# Reading a Binder Interface, One Edit at a Time

The target is a phage tail protein from Gammaproteobacteria; the chain used may be a single domain of it.

Target sequence: MAAAALVRRDERLAQAALRIAPLQDAVDTDQAFKAEVQQLRLWKNYRVDLNRIDQQDGFPTSVAWPIEPASSES

Starting binder, a minibinder of 79 residues: DEEELRRIVEAIARAPRSEIRRLIREGARIVRRALRRARSREERRRYIQLVYRAMTYVYDRFGEISEADDVFDYVDEYD

Structure prediction before any mutation:
């Protein structure tokens, strides 16, 4: 059960990394818009929460998954 | 104004937690002055971009800090 939860976490971490990279590039090259800075912050918060699911009282059987900053699509 | 702001941004990138609030307040003072003095949209935009970069440094290292959010909201009025 813990292994399955960590696999799901790692999948979500990979998705977050793909969202973060271009936002970080925009900031690093002084091209970011306000909305991109806000999105970058939200995705980084999401990653922090993902890395802490193993600290939840319900881990691994009842995990409260962080919500993605963008709309929920799968 | 720009070189002074760049120095503060670099300082923020390296600052310990004990100094970060003070540096953010100093940066806010500098950017407010710079935005009032700016003579072009491009100059104003350049200052705003430096604030965005500084905010990502703060956020990456320390998370949310209310002083940084205040500066972010302030510069938004000029964008």
């Amino acid at each position: 059960m813990a292994a399955a939860a960590l696999v799901r976490r790692d999948e979500r971490l990979a998705q977050a990394a793909l969202r973060i990279a271009p936002l970080q590039d925009a900031v690093d090259t002084d091209q970011a818009f306000k909305a991109e800075v806000q999105q970058l912050r939200l995705w980084k918060n999401y990653r922090v929460d993902l890395n802490r699911i193993d600290q939840q009282d319900g881990f691994p059987t009842s995990v409260a998954w962080p919500i993605e900053p963008a709309s929920s699509e799968s | 104004d720009e070189e002074e702001l760049r120095r503060i941004v670099e300082a923020i990138a390296r600052a310990p937690r004990s100094e970060i609030r003070r540096l953010i307040r100093e940066g806010a003072r500098i950017v407010r002055r710079a935005l009032r003095r700016a003579r072009s949209r491009e100059e104003r935009r350049r200052y705003i971009q430096l604030v965005y970069r500084a905010m990502t440094y703060v956020y990456d290292r320390f998370g949310e800090i209310s002083e940084a959010d205040d500066v972010f909201d302030y510069v938004d009025e000029y964008d």

The structures were computed, and so was every verdict on whether an edit raised, lowered or preserved binding; nothing here was measured in a laboratory.

## Mutant 1: Q49M/R53Q/T56H

Carrying Q49M/R53Q/T56H, the binder was predicted to form a weaker interaction with the target than the starting design did, so the starting design remained the parent sequence. All three positions lie on the binder's helix 3. In the parent, Gln49 packed against target Asp30 and Gln31 and its side chain hydrogen-bonded to the backbones of Gln31 and Ala32. Arg53 formed a salt bridge with target Asp30, and Thr56 packed on target Val27. The mutant could not be modelled reliably, so its own contacts are unknown. One plausible factor is that R53Q removed the positive charge facing Asp30, but the three edits cannot be separated.

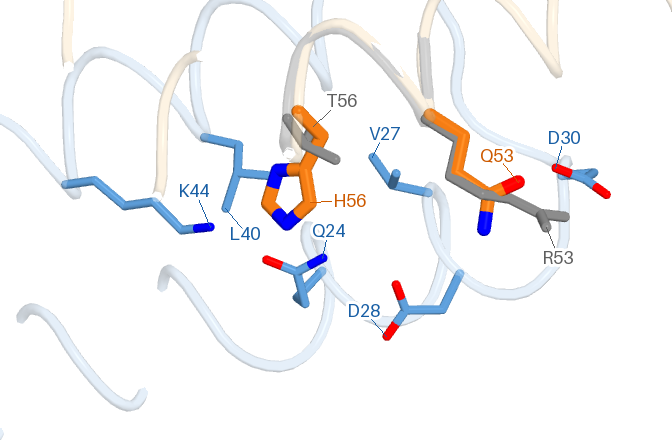
Close-up of T56H and R53Q laid onto the earlier design's pose, with the old side chains gray, the new ones orange and target residues, including Val27, Asp28 and Asp30, blue. Each close-up shows one of several predicted models, with close polar atoms joined by dashes; a bond that most other predictions lack is treated as absent in the text.

## Mutant 2: M55V

Think of M55V as a predicted upgrade to binding; it was carried forward into the parent sequence. Residue 55 is on the binder's helix 3. Met55 had made no lasting contact with the target, while Val55 brushed lightly against target Val37. Nearby, the side chain of binder Arg53 gained a hydrogen bond to the backbone of target Asp28. A smaller nonpolar side chain may have suited the spot beside Val37, though contact changes this modest explain the gain only in part.

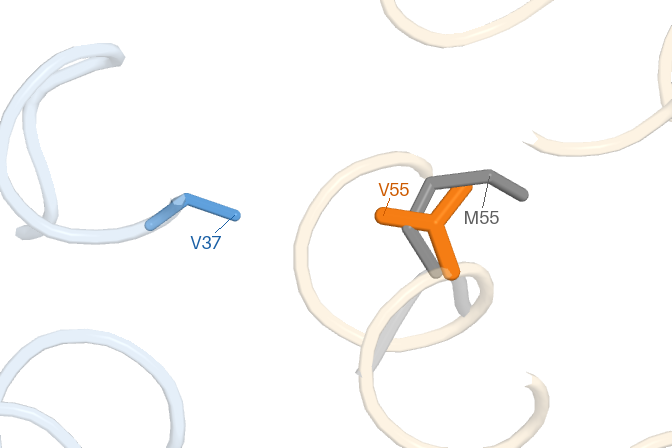
Close-up of M55V beside target Val37.

## Mutant 3: V55L/E64R/F72L

After V55L/E64R/F72L, the binder was predicted to bind more loosely, and the parent sequence was kept. Leu55, on helix 3, lost the light touch on target Val37. At loop position 64, a glutamate that had paired with target Arg41 became an arginine, placing like charges near each other, although the backbone of Arg64 did hydrogen-bond to target Asn45. On helix 4, Phe72 had packed on target Lys34, Val37 and Gln38; Leu72 kept only Val37. Binder Arg53 also lost its hydrogen bond to the backbone of Asp28. Charge repulsion at Arg41 probably contributed, but the trial does not show how much each edit cost.

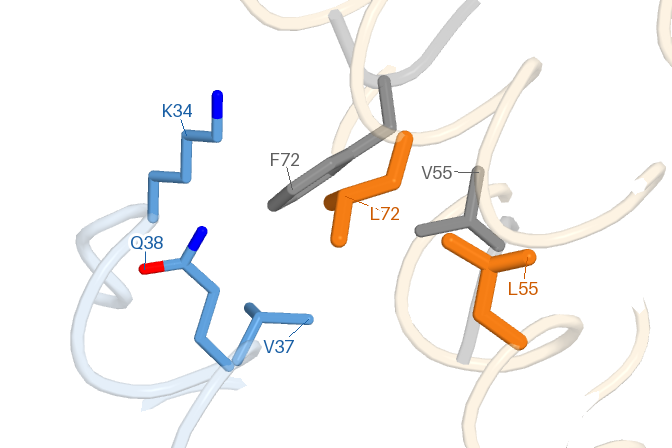
Close-up of F72L and V55L with target Lys34, Val37 and Gln38.

## Mutant 4: R53F

Annotation for R53F: strongly affinity-reducing, by prediction. The parent sequence stood. Here a single edit on helix 3 was tested alone. Arg53 had formed a salt bridge with target Asp30, and its side chain had hydrogen-bonded to the backbone of target Asp28. No trustworthy model of the mutant emerged, so what Phe53 would touch is unknown. The likely reason for the loss is simple: phenylalanine has no charge to offer Asp30.

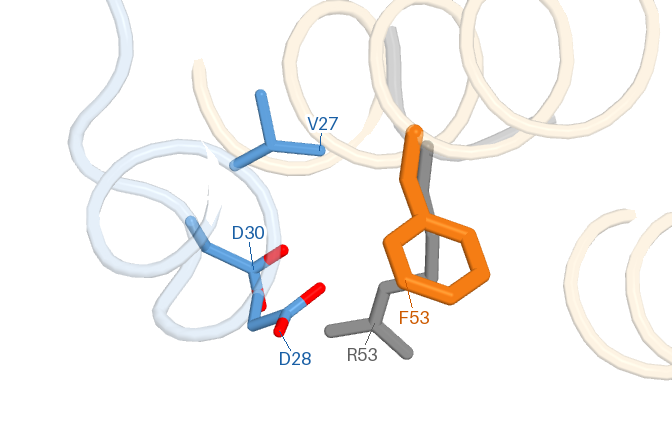
Close-up of R53F laid onto the earlier design's pose, with target Val27, Asp28 and Asp30.

## Mutant 5: D60E

Carrying D60E, the binder was predicted to form a much weaker interaction with the target than the parent sequence, which was therefore retained. Asp60, on helix 3, had packed on target Lys44 and formed a salt bridge with it. Glutamate carries the same negative charge on a side chain one carbon longer, so charge alone does not account for the drop. The extra length may have been poorly tolerated, but the mutant's placement on the target was too uncertain to show how.

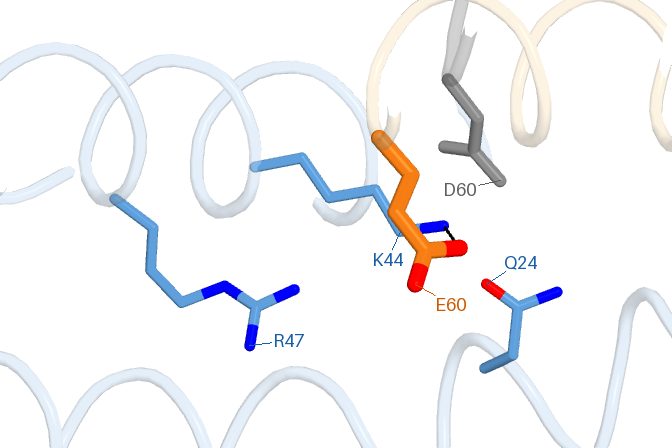
Close-up of D60E with target Gln24, Lys44 and Arg47.

## Mutant 6: D79E

Think of D79E as a neutral edit for predicted binding; it was not carried forward. Position 79 is in a loop at the very end of the binder. Asp79 had no lasting contact with the target in this parent, and Glu79 only grazed target Lys34. With the charge unchanged and so little contact on either side of the edit, a flat result is unsurprising.

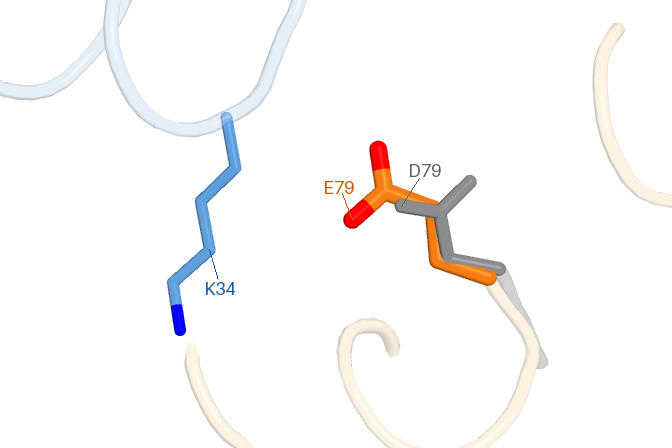
Close-up of D79E near target Lys34.

## Mutant 7: R45V/Q49H/Y59Q

After R45V/Q49H/Y59Q, the binder was predicted to bind far more loosely, and the parent sequence was unchanged. All three edits fell on helix 3. Arg45 had only skimmed target Ala32 and Phe33. Gln49 had done more, packing on target Asp30 and Gln31 while its side chain hydrogen-bonded to the backbones of Gln31 and Ala32. Tyr59 had packed on target Arg41. The mutant's contacts could not be assigned. Losing the aromatic ring at 59 may have hurt, yet the trial cannot divide the blame among the three edits.

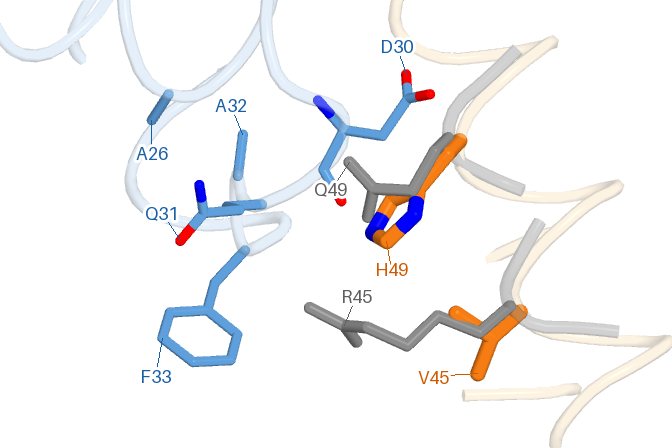
Close-up of Q49H and R45V with target residues including Asp30, Gln31, Ala32 and Phe33.

## Mutant 8: I8A/D69E/D76S

Annotation for I8A/D69E/D76S: affinity-enhancing, by prediction. All three edits entered the parent sequence. Residue 8, on helix 1, touched nothing on the target before or after. On helix 4, Glu69 formed a salt bridge with target Arg41 that Asp69 had not been making in this parent. Also on helix 4, Ser76 still packed on target Lys34 but gave up the salt bridge of Asp76.

Other contacts shifted too. Binder Arg53 now packed on target Val27 and Asp28 but lost its hydrogen bond to the Asp28 backbone, and the side chain of binder Asp79 hydrogen-bonded to the backbone of Lys34. Binder Glu64 lost its salt bridge with Arg41, and Phe72 its packing on Lys34. With gains and losses this mixed, the contacts do not settle why the set fared well or which edit mattered.

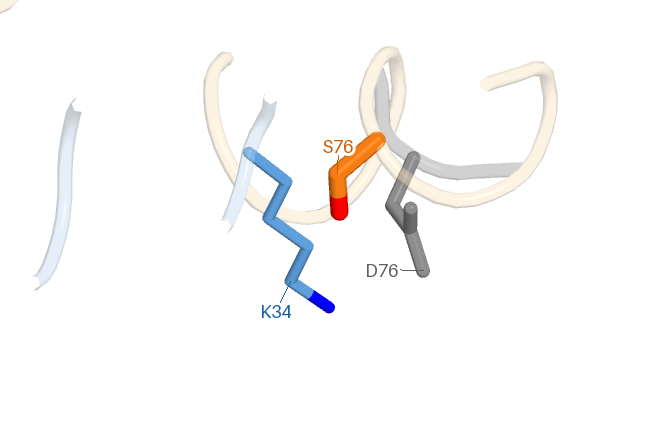
Close-up of D76S with target Lys34.

## Mutant 9: D79E

Carrying D79E, now made in the newer parent, the binder was predicted to form a stronger interaction with the target than the parent sequence, and the edit was carried forward. In this background, the side chain of Asp79 already hydrogen-bonded to the backbone of target Lys34. Glu79 kept that bond and added packing on target Phe33, while binder Phe72 regained its packing on Lys34. The longer side chain probably helped residue 79 reach Phe33. The same edit had been neutral earlier, when Glu79 merely grazed Lys34, so its value appears to depend on its surroundings.

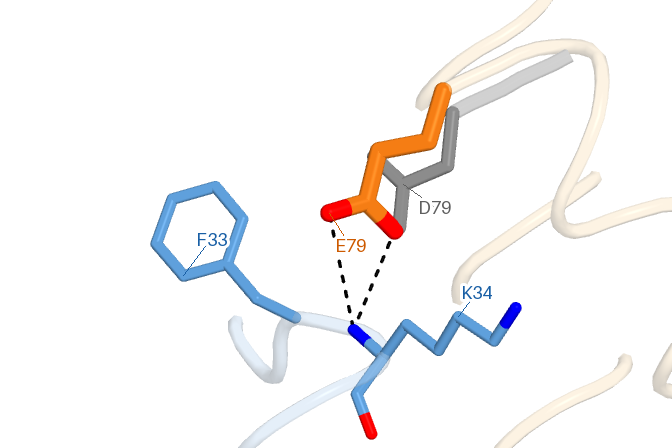
Close-up of D79E with target Phe33 and Lys34.

## Mutant 10: D60E/F72Q

Think of D60E/F72Q as a severe downgrade to predicted binding; the parent sequence was kept. On helix 3, Glu60 held the same salt bridge with target Lys44 that Asp60 had made. On helix 4, Phe72 had packed on target Lys34, Val37 and Gln38, whereas Gln72 packed only on Lys34. Binder Asp73 gained a salt bridge with Lys34, evidently not enough to compensate. Replacing a nonpolar ring with a polar amide beside Val37 may have been costly, but D60E had already done badly alone, so the loss cannot be pinned on F72Q.

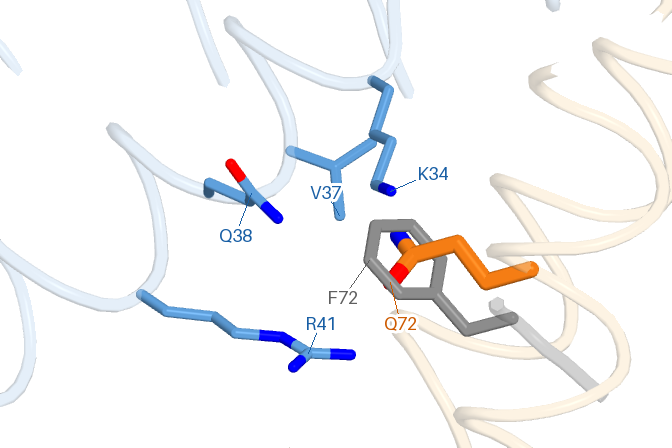
Close-up of F72Q with target Lys34, Val37, Gln38 and Arg41.

## Mutant 11: T56P/E69D

After T56P/E69D, the binder was predicted to bind far more loosely, and the parent sequence held. On helix 3, Thr56 had packed on target Val27; Pro56 packed on target Leu40 instead. On helix 4, Asp69 kept the salt bridge that Glu69 had made with target Arg41. Elsewhere, binder Gln49 lost its packing on Gln31, Arg53 lost its packing on Asp28, and Tyr59 exchanged a hydrogen bond with Asn45 for one with Arg41. Proline tends to disrupt helices, which could account for disturbances along helix 3, though E69D was present too.

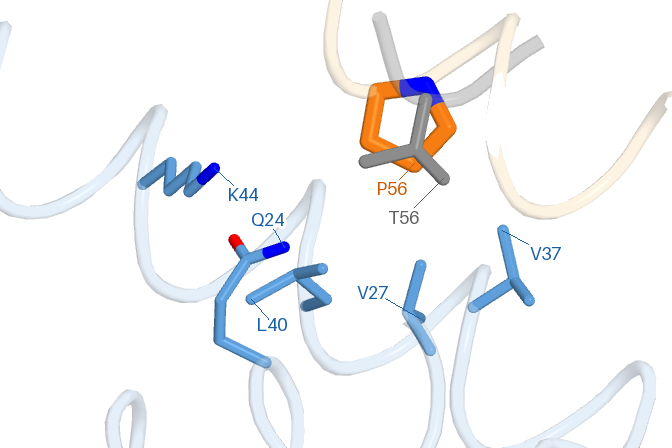
Close-up of T56P with target residues including Val27, Val37 and Leu40.

## Mutant 12: Q49I

Annotation for Q49I: strongly affinity-reducing, by prediction. The edit was dropped. In the parent sequence, Gln49 on helix 3 packed on target Asp30 and Gln31, and its side chain hydrogen-bonded to the backbone of target Ala32. Ile49 kept only the packing on Asp30. Binder Arg45 gained a side-chain hydrogen bond to the backbone of Gln31, but binder Arg53 stopped packing on Val27 and Asp28. Isoleucine's side chain cannot hydrogen-bond, which is the likeliest source of the loss.

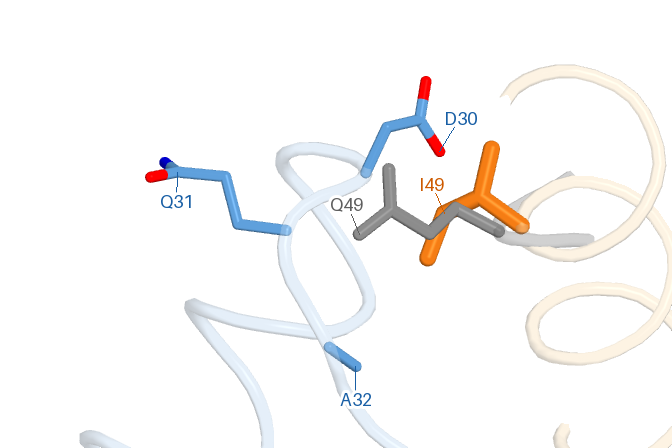
Close-up of Q49I with target Asp30, Gln31 and Ala32.

## Mutant 13: F72L

Carrying F72L, the binder was predicted to form a weaker interaction with the target than the parent sequence, which stayed in place. This time the helix 4 edit was tested alone. Phe72 had packed on target Lys34, Val37 and Gln38; Leu72 kept only Lys34. Binder Asp73 gained a salt bridge with Lys34, while binder Arg53 lost its packing on Val27 and Asp28. Leucine is nonpolar too, so the smaller, nonaromatic side chain probably covered too little of the surface.

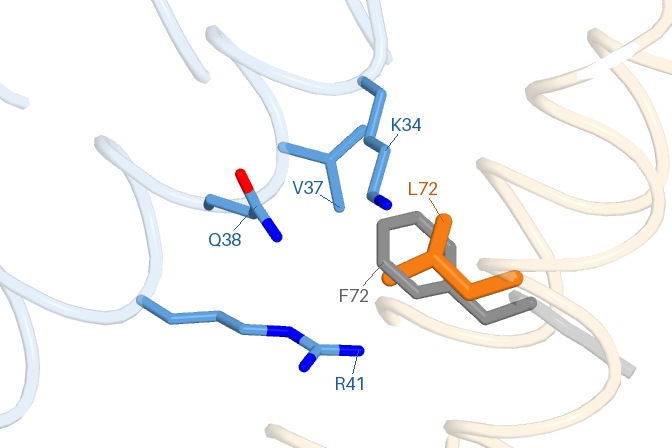
Close-up of F72L with target Lys34, Val37, Gln38 and Arg41.

## Mutant 14: R53L/E79Q

Think of R53L/E79Q as a severe downgrade to predicted binding; neither edit was kept. On helix 3, Arg53 had packed on target Val27 and Asp28 and formed a salt bridge with Asp30. In the terminal loop, Glu79 had packed on target Phe33, its side chain hydrogen-bonded to the backbone of Lys34. The mutant gave no dependable view of the new contacts. Leucine, like phenylalanine before it, removes the positive charge facing Asp30, a probable factor, while the share owed to E79Q is unknown.

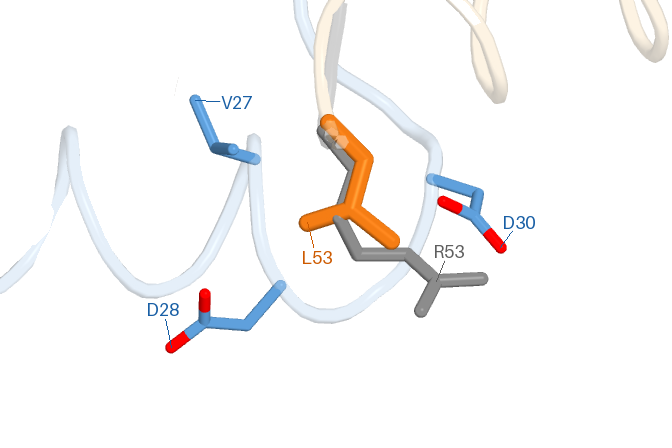
Close-up of R53L laid onto the earlier design's pose, with target Val27, Asp28 and Asp30.

## Mutant 15: Y57R/Y59W

After Y57R/Y59W, the binder was predicted to bind tighter, and both helix 3 edits joined the parent sequence. Tyr57 had made no lasting contact; Arg57 came just within reach of target Asp28. Tyr59 had packed on target Arg41 and hydrogen-bonded to Asn45. Trp59 gave up that hydrogen bond but packed on Arg41, Lys44 and Asn45 together. Tryptophan's larger aromatic surface offers a reasonable explanation, although Arg57 may have helped and the two were not tested apart.

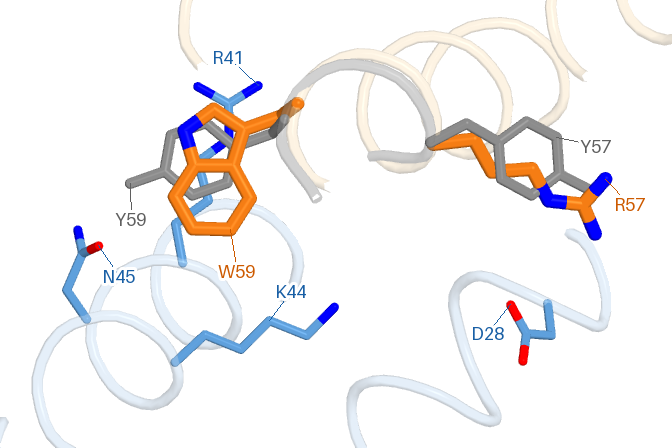
Close-up of Y59W and Y57R with target Asp28, Arg41, Lys44 and Asn45.

## Mutant 16: Q49G/Y52S/E79I

Annotation for Q49G/Y52S/E79I: strongly affinity-reducing, by prediction. The parent sequence survived. On helix 3, Gln49 had packed on target Asp30 and Gln31 and hydrogen-bonded through its side chain to the backbones of Gln31 and Ala32, while Tyr52 had packed on Ala32, Phe33, Lys34 and Val37. Glu79, in the loop, had packed on Phe33 and hydrogen-bonded to the Lys34 backbone. The new contacts could not be resolved. The edits stripped away much side-chain surface at 49 and 52, a likely cause, but their separate costs remain hidden.

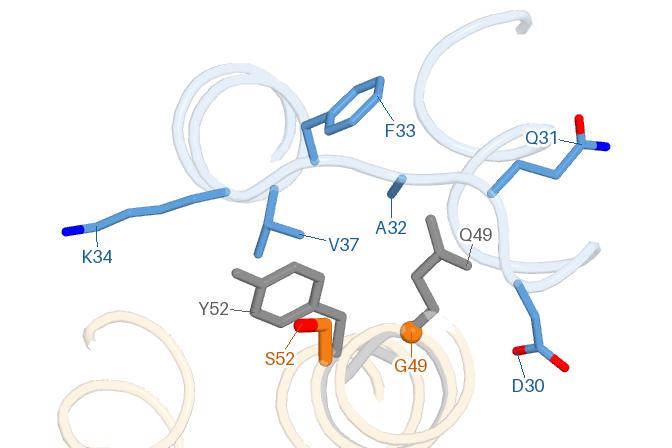
Close-up of Y52S and Q49G laid onto the earlier design's pose, with target residues Asp30 to Lys34 and Val37.

## Mutant 17: D60E/E69Q/E79M

Carrying D60E/E69Q/E79M, the binder was predicted to form a far weaker interaction with the target than the parent sequence, so none of the edits was adopted. Asp60 on helix 3 had paired with target Lys44, and Glu69 on helix 4 with target Arg41. Glu79 in the loop had packed on Phe33 and hydrogen-bonded to the Lys34 backbone. The mutant's pose was too doubtful to read. E69Q and E79M each removed a negative charge near a basic stretch of the target, which may have mattered alongside the repeated D60E.

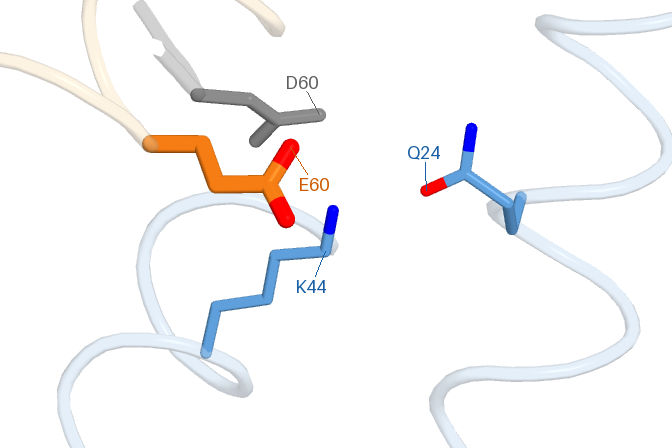
Close-up of D60E with target Gln24 and Lys44.

## Mutant 18: Q49N

Think of Q49N as a predicted downgrade to binding; the parent sequence was left as it was. Asn49, on helix 3, packed on target Asp30 but lost the packing on Gln31 and both side-chain hydrogen bonds to the backbones of Gln31 and Ala32. Binder Arg45 and Thr56 picked up hydrogen bonds, to the Ala32 backbone and to Gln24 respectively, and Thr56 also packed on Leu40. Against that, binder Tyr52 lost its packing on Ala32 and Lys34, and Arg53 its packing on Asp28. Asparagine has the same amide as glutamine on a shorter side chain, so reach was probably the problem.

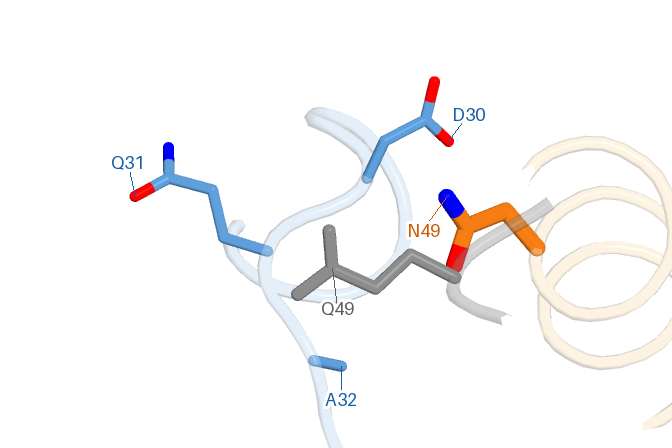
Close-up of Q49N with target Asp30, Gln31 and Ala32.

## The final design

The best design overall was the Y57R/Y59W mutant, which also carried M55V, I8A, D69E, D76S and D79E. It was predicted to bind far better than the starting design, and its interface was modelled with confidence.

Final binder sequence: DEEELRRAVEAIARAPRSEIRRLIREGARIVRRALRRARSREERRRYIQLVYRAVTRVWDRFGEISEAEDVFDYVSEYE

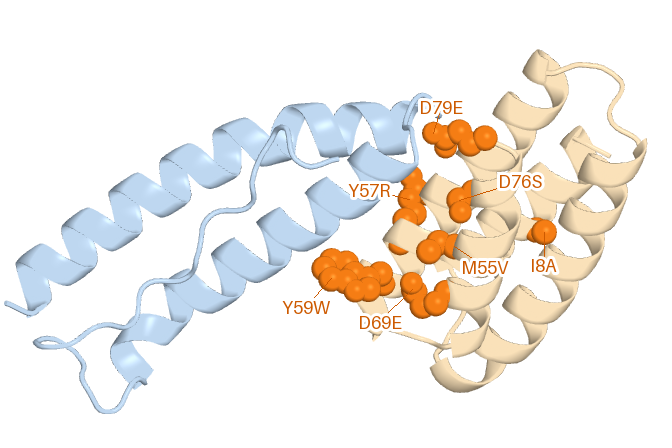
The whole final complex, with the target pale blue, the binder pale orange and the side chains that differ from the start shown as orange spheres.

## What this target wants from a binder

The predictions favor a binder whose helix 3 carries most of the interface, supported by helix 4 and the terminal loop.

Position 49 calls for glutamine: long enough to reach the loop at target Gln31 and Ala32, and able to hydrogen-bond there. Isoleucine and asparagine, each tested alone, were both predicted to be worse. Position 53 calls for a positive charge facing Asp30; phenylalanine alone was predicted to be very costly, and the mutants with leucine or glutamine there also fell, in company with other edits. Position 60 favors aspartate opposite Lys44. Glutamate failed alone and in two combinations, even when its salt bridge was modelled intact.

Nonpolar and aromatic surface matters as well. Phenylalanine at 72 covers Lys34, Val37 and Gln38, and leucine alone was a poorer substitute. A broad aromatic at 59 looks favorable over Arg41, Lys44 and Asn45, though tryptophan arrived together with Y57R. Tyrosine at 52 makes wide contact, but its only replacement came in a group. Valine at 55 gave a predicted gain by itself.

Acidic side chains suit the neighborhood of Arg41 and Lys34. Glutamate at 79 helped once the surrounding interface had changed, and glutamate at 69 pairs with Arg41, though it was never isolated. Acid is not needed everywhere, since serine at 76 was part of an improved set.

The predictions advise against removing the charge at 53, shortening or greasing position 49, lengthening the acid at 60, and shrinking the ring at 72. They also give reason for caution about placing positive charge near Arg41 or proline within helix 3, where the evidence comes only from combined edits.